Q: What surface of the target does this antibody Fv cover?

A: The target is a lipoyl-binding domain-containing protein, possibly just one domain of it. The modelled site spans short helices, neighbouring strands and loops, with a mix of acidic and nonpolar side chains.

Q: The target sequence is: MTVKYHVNGLWIEKKDDQIIIGLSEKGQDDAGDIMFANLMIDSDYLEAGDTLIGVEGAKAVTDFTTPFAGNVLAIHEAIEEDFDLLNSTDRADNWIVKLRPKDTSLFSQLLDKPFPSEDSVG

The starting Fv is: VH: EVQLVQSGAEVKKPGASVKVSCKASGYTFTNSYIHWVRQAPGQGLEWIGGIWPGTGKTVYRRKFQGRVTMTADTSTSTVYMELSSLRSEDTAVYYCARFDRLTGGLVWGQGTLVTVSS VL: DVQVTQSPSSLSASVGDRVTITCRSSQSLTGILGKNRFSWYLHKPGKAPQLLIYEVSNRASGVPDRFSGSGSGTDFTLTISSLQPEDFATYYCMQSFGKQKTFGQGTKVEIK

Here is the predicted structure of the unmutated complex.
């Protein structure tokens, strides 16, 4: 099981034939304290670039899109009743969707850390 | 099909506690809150609180804070509501209900009559 | 806390009548992204409440066309265009915001 990070503010965990996508520390930092969320998954199948969730945070209104296409296995429906789950640092709280992806080749290209590397030091 | 099946009717004396169960099926148990709502005779529906079974996180309506405890058992897909220090005004039908994000409404269990009498 | 005021508390009507029930929320609870989670339920003694209308105006599956919902801001209305014998019941509105669920006081619709 390996967790990697997309630059748009998502963490992705690969486990067996599934991936789990959730809100990373970067996604939380970009949005600020989240006060509203709207899950935008309305199909059993997602294309890459489809919107998973929109959030209203103290810093920004942000839409998060899936980098992976696949069959939807589970949606974290409690988020629409408890927006504060998305402010948690626990991945059991801040996950959004579980997919069975058709293609995981992008996974090796994801970041190992939640924030992009700072290449201007030095 | 989502189903919520509750435990049977209870008769209790003032000062006792009651524990009502609600067994869920037809969805992923840990993915939504289960709420509890009651209706006393001749009264409207009154929200008591809810539990998110994934972590056991709870929210209680203020008037029940300190008397209500909600727990979940993920191995049996069952939530429990315990109400303590019972009074005659706690006589009611108690419902569990699951929030349905697609409608924003509730899917209800069959109800459990709790009677508090001396 | 959100308060929801429902009126009337009861009404008498005949089969075929048009019935209107109103609810007023103390606050508008829609964020710029959020849905308005305002719903209506039918409740008969000995049965679980039945969802009629969700998100202000959408009929739940299997609910007849005579039921309609409307509203905006803080004011919401359930209309039964032609009351049928099975419609004599108590009706509740509910506002859902986050984890909290707030019910109106109920409207008992009785046969005249």

How should I read the comparisons?

A: Every structure and binding effect here is computed, not measured. Each candidate is compared with the parent sequence, the best so far. H: and L: mark the antibody's heavy and light chains, and unprefixed residues are the target's. Numbering runs sequentially along each chain.

Q: What does leucine in place of H:Trp52, in CDR-H2, do?

A: The starting Fv cannot be placed reliably on the target, so the tryptophan's contacts are unknown. The candidate is predicted to bind far better and becomes the parent sequence. Leucine rests against Ala78 and Leu85, suggesting that this nonpolar patch accommodates it more easily than a bulky indole.

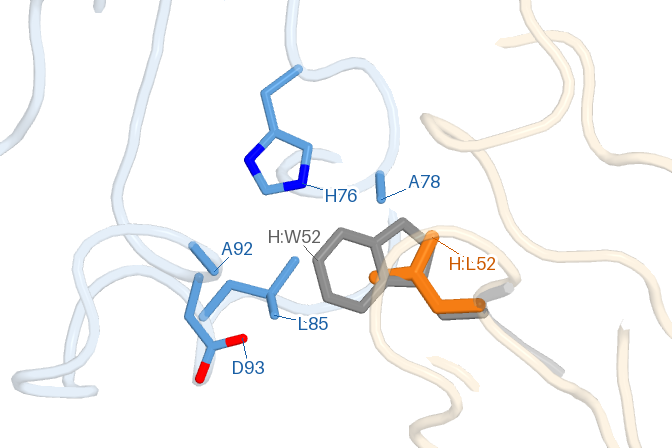
Leucine (orange) in place of H:Trp52 (gray), with target residues in blue, including Ala78 and Leu85. Throughout, dashed lines are the polar contacts of just the one model drawn; a bond that most other predictions lack is treated as absent in the text.

Q: And alanine in place of L:Lys99, in CDR-L3?

A: The lysine lies against Asp82 in a salt bridge, and its backbone hydrogen-bonds to that of Glu81. Predicted binding is about the same, so lysine stays. Alanine keeps only the backbone bond, while some CDR-L1 contacts shift. The salt bridge seems dispensable.

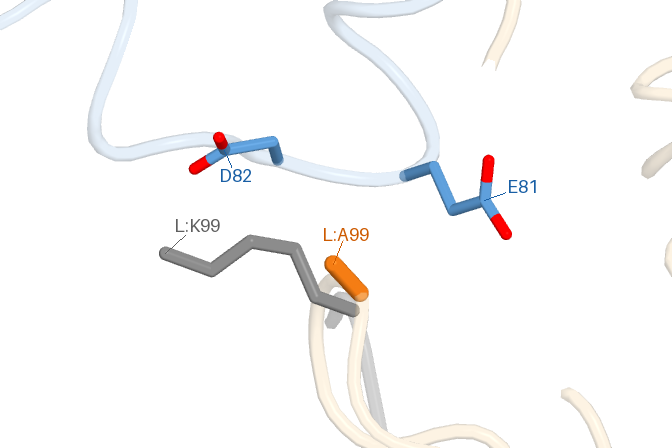
Alanine in place of L:Lys99, beside Glu81 and Asp82.

Q: What about leucine in place of H:Tyr33, in CDR-H1?

A: The tyrosine touches Ala78, Glu81 and Asp82, hydrogen-bonding to the last. The calculation disfavors this mutation. Leucine reaches Ala78 and Glu81 but not Asp82, and the salt bridge from L:Lys35 to Glu80 disappears. Tyrosine's length and hydroxyl probably matter.

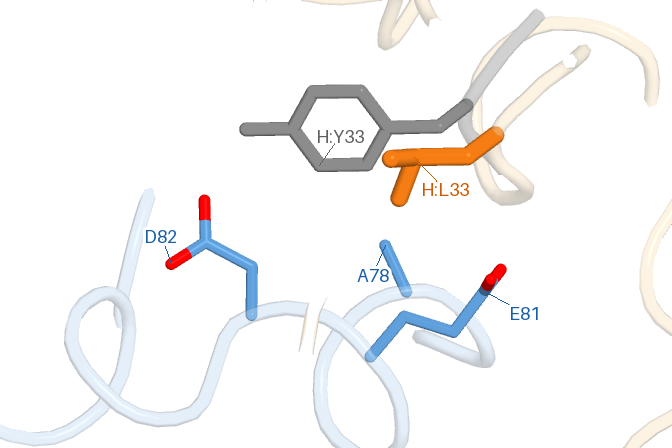
Leucine in place of H:Tyr33, with Ala78, Glu81 and Asp82.

Q: How does isoleucine in place of H:Phe99, in CDR-H3, fare?

A: The phenylalanine sits against Glu81. The prediction hardly moves, and the parent sequence stands. Isoleucine touches Glu81 too, so one nonpolar side chain apparently serves as well as the other.

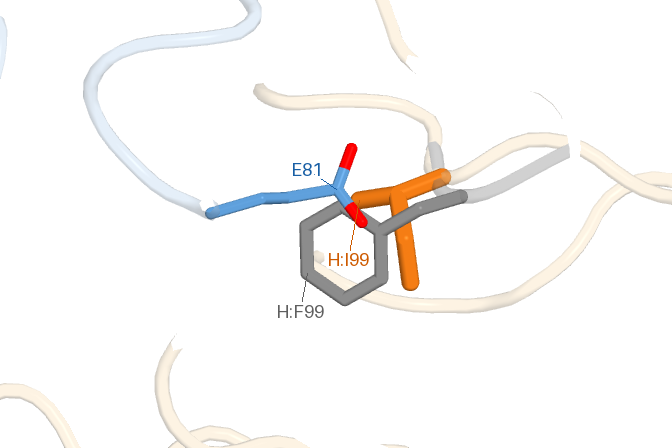
Isoleucine in place of H:Phe99, beside Glu81.

Q: And arginine in place of H:Phe99, the same ring against Glu81?

A: This candidate is predicted to bind better and is carried forward. Arginine contacts Glu80 and Glu81, forming a salt bridge with Glu80 as L:Lys35 loses its own. L:Phe97 also gains contact with Phe83. A positive charge plausibly suits these glutamates better than either nonpolar residue.

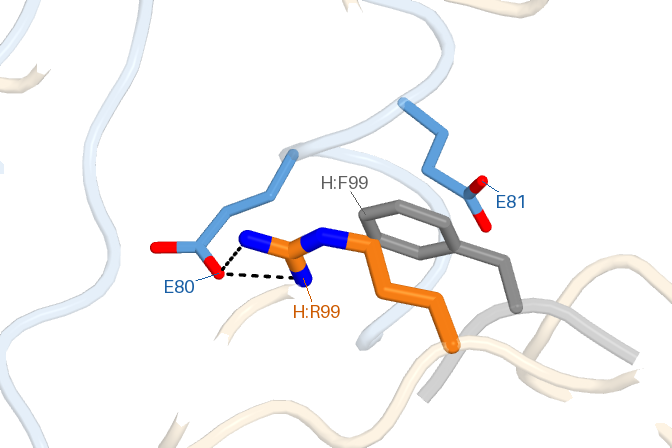
Arginine in place of H:Phe99, with Glu80 and Glu81.

Q: What happens with histidine in place of L:Lys101, in CDR-L3?

A: The lysine forms a salt bridge with Glu81. The candidate is predicted to bind worse. Histidine only grazes Glu81, and L:Phe97 leaves Phe83. Shorter and mostly neutral, histidine is probably a poor partner for this carboxylate.

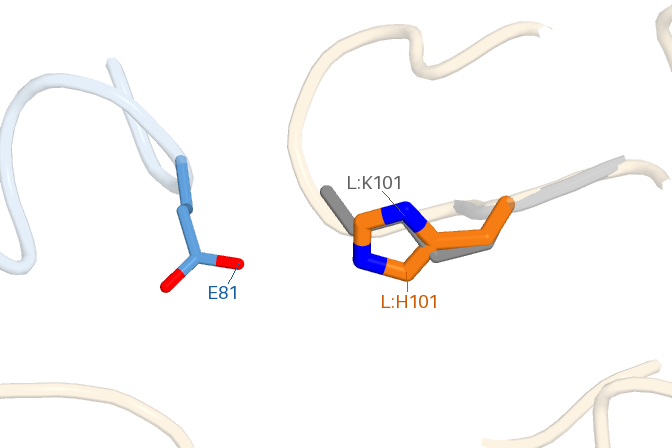
Histidine in place of L:Lys101, near Glu81.

Q: And phenylalanine in place of H:His35, in CDR-H1?

A: The histidine hydrogen-bonds to Glu81. Its replacement is disfavored by the calculation. Phenylalanine touches Glu81 without that bond, L:Lys101 loses its salt bridge, and L:Phe97 parts from Phe83. The ring likely deprives Glu81 of polar partners.

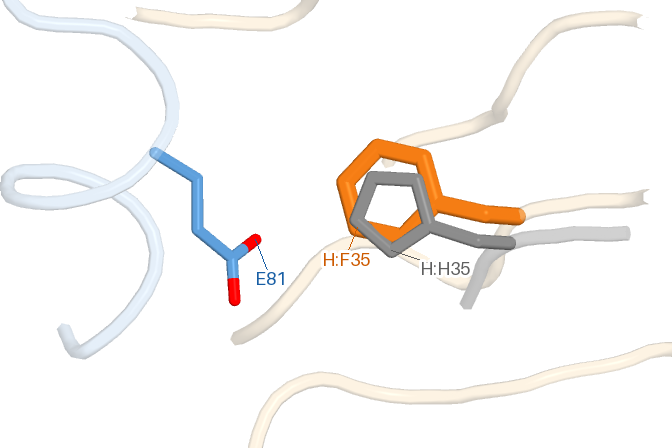
Phenylalanine in place of H:His35, beside Glu81.

Q: What does glycine in place of H:Arg101, in CDR-H3, do?

A: The arginine lies along Glu77 and hydrogen-bonds to the Ile41 backbone. Predicted binding is worse. Glycine makes no lasting contact with the target, so the missing side chain is the likely cause, perhaps along with a looser loop.

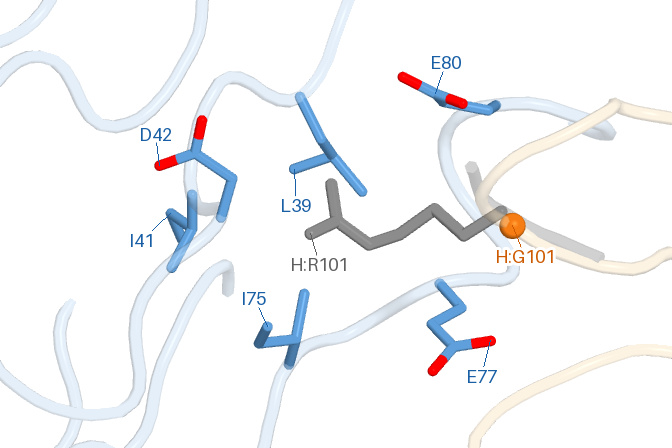
Glycine in place of H:Arg101, with Leu39, Ile41, Glu77 and Glu80.

Q: How about arginine in place of L:Lys99, which pairs with Asp82 and bonds to the Glu81 backbone?

A: The calculation has no real preference, so lysine remains. Arginine keeps the backbone bond and touches Asp82 without a salt bridge, again suggesting that this charge pair adds little.

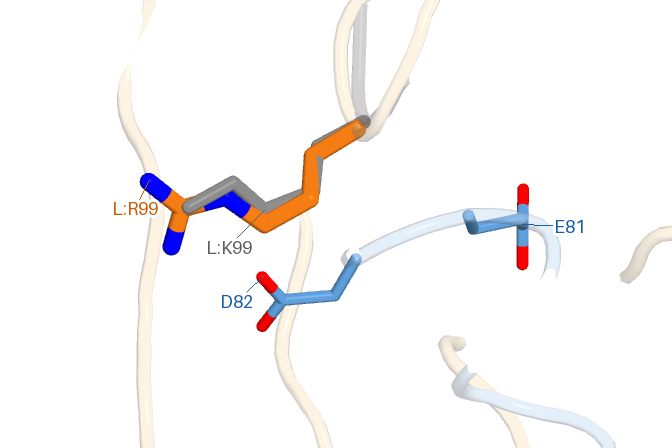
Arginine in place of L:Lys99, beside Glu81 and Asp82.

Q: And arginine in place of H:Lys57, in CDR-H2?

A: The lysine just brushes Asp82 and Leu85. Predicted binding is essentially unchanged, and the mutation is not kept. Arginine forms salt bridges with Asp82 and Asp93 and touches Leu85, while H:Arg101 pairs with Glu80. Lost light-chain contacts with Val61 and Phe83 may offset those gains.

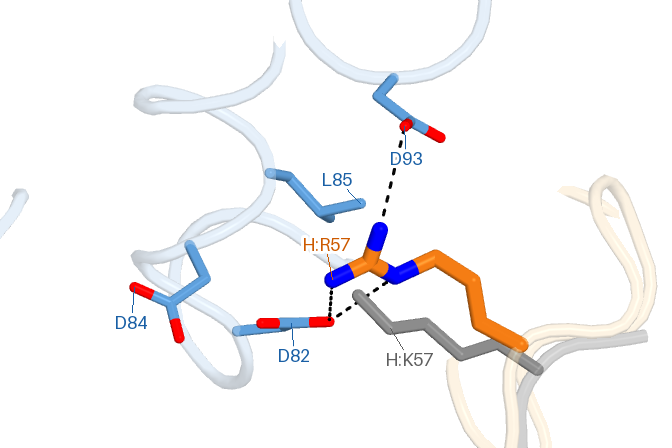
Arginine in place of H:Lys57, with Asp82, Leu85 and Asp93.

Q: What about histidine in place of H:Thr55, in the same loop?

A: The threonine scarcely reaches Asp93. The candidate comes out level in the calculation, leaving the parent sequence as it is. Histidine hydrogen-bonds to Asp93, but H:Tyr33 loses contact with Ala78, possibly an even trade.

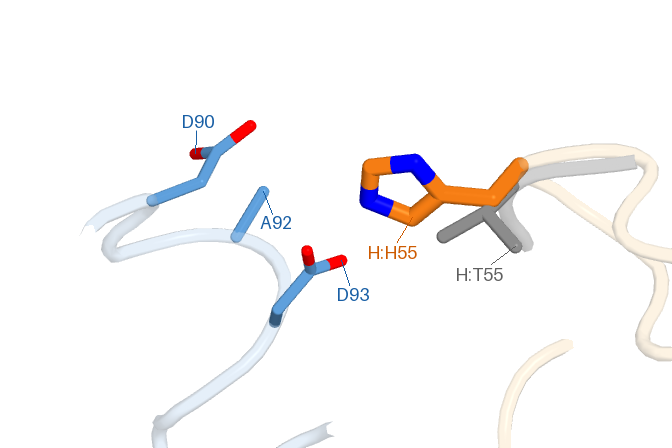
Histidine in place of H:Thr55, with Asp90, Ala92 and Asp93.

Q: And glutamate in place of H:Arg101, the residue touching Glu77 and the Ile41 backbone?

A: It is predicted to bind worse. Glutamate puts a negative charge beside Glu77. H:Arg98 loses its salt bridge to Glu77, H:Asn31 its bond to the Ile75 backbone, and L:Phe97 its contact with Phe83. Repulsion may contribute, though the glycine result suggests that losing arginine is costly in itself.

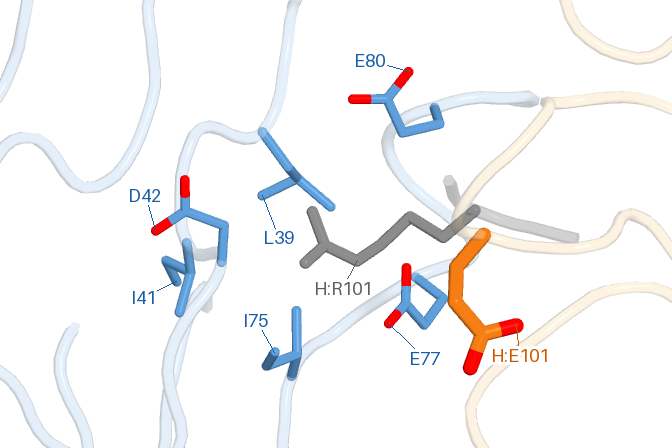
Glutamate in place of H:Arg101, with Ile41, Ile75, Glu77 and Glu80.

Q: How does lysine in place of L:Arg37, in CDR-L1, fare?

A: The arginine makes a salt bridge with Glu80. The two sequences are predicted to bind similarly, so arginine stays. Lysine holds no stable target contact, and contacts with Ile75 and Phe83 lapse elsewhere. The contacts do not explain why this costs so little.

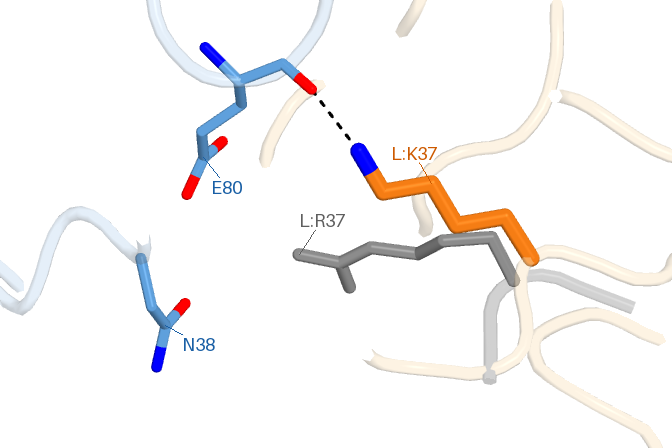
Lysine in place of L:Arg37, with Asn38 and Glu80.

Q: What about leucine in place of L:Lys99, with its Asp82 salt bridge and Glu81 backbone bond?

A: The calculation favors it, and it becomes the parent sequence. Leucine keeps the backbone bond and nestles against both Glu81 and Asp82. H:Arg101 gains a salt bridge with Glu80, while H:Tyr33 loses contact with Glu81. Since alanine and arginine make little difference, the gain probably reflects leucine's fit rather than the removal of charge.

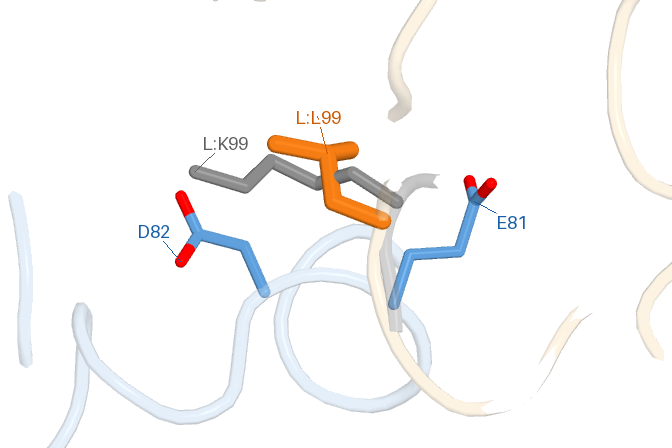
Leucine in place of L:Lys99, beside Glu81 and Asp82.

Q: Which candidate ranks highest overall?

A: The one combining H:Leu52, H:Arg99 and L:Leu99. It has a confidently modelled interface and is predicted to bind far better than the starting Fv.

Its sequence is: VH: EVQLVQSGAEVKKPGASVKVSCKASGYTFTNSYIHWVRQAPGQGLEWIGGILPGTGKTVYRRKFQGRVTMTADTSTSTVYMELSSLRSEDTAVYYCARRDRLTGGLVWGQGTLVTVSS VL: DVQVTQSPSSLSASVGDRVTITCRSSQSLTGILGKNRFSWYLHKPGKAPQLLIYEVSNRASGVPDRFSGSGSGTDFTLTISSLQPEDFATYYCMQSFGLQKTFGQGTKVEIK

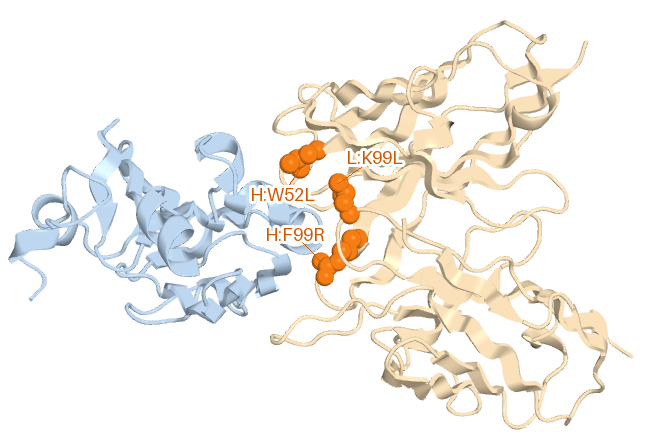
The final complex, with the target pale blue, the binder pale orange, and side chains that differ from the start as orange spheres.

Q: What does this target want from a binder?

A: The predictions favor positive and hydrogen-bonding side chains around its acidic stretch. H:Arg98 pairs with Glu77, H:Arg99 and H:Arg101 with Glu80, L:Lys101 and H:His35 with Glu81, and H:Tyr33 with Asp82. H:Asn31 and H:Arg101 also hold the target's backbone.

They favor leucine at H:52, against Ala78 and Leu85, and at L:99, against Glu81 and Asp82. Nonpolar L:Ile32, L:Leu33 and L:Phe97 together cover Phe36, Val61 and Phe83, though no candidate tests them.

They disfavor tryptophan at H:52, nonpolar replacements at H:33 and H:35, and giving up the long cations at H:101 and L:101. Extra polar contacts toward Asp93 bring no predicted gain, so a new salt bridge alone does not guarantee an improvement.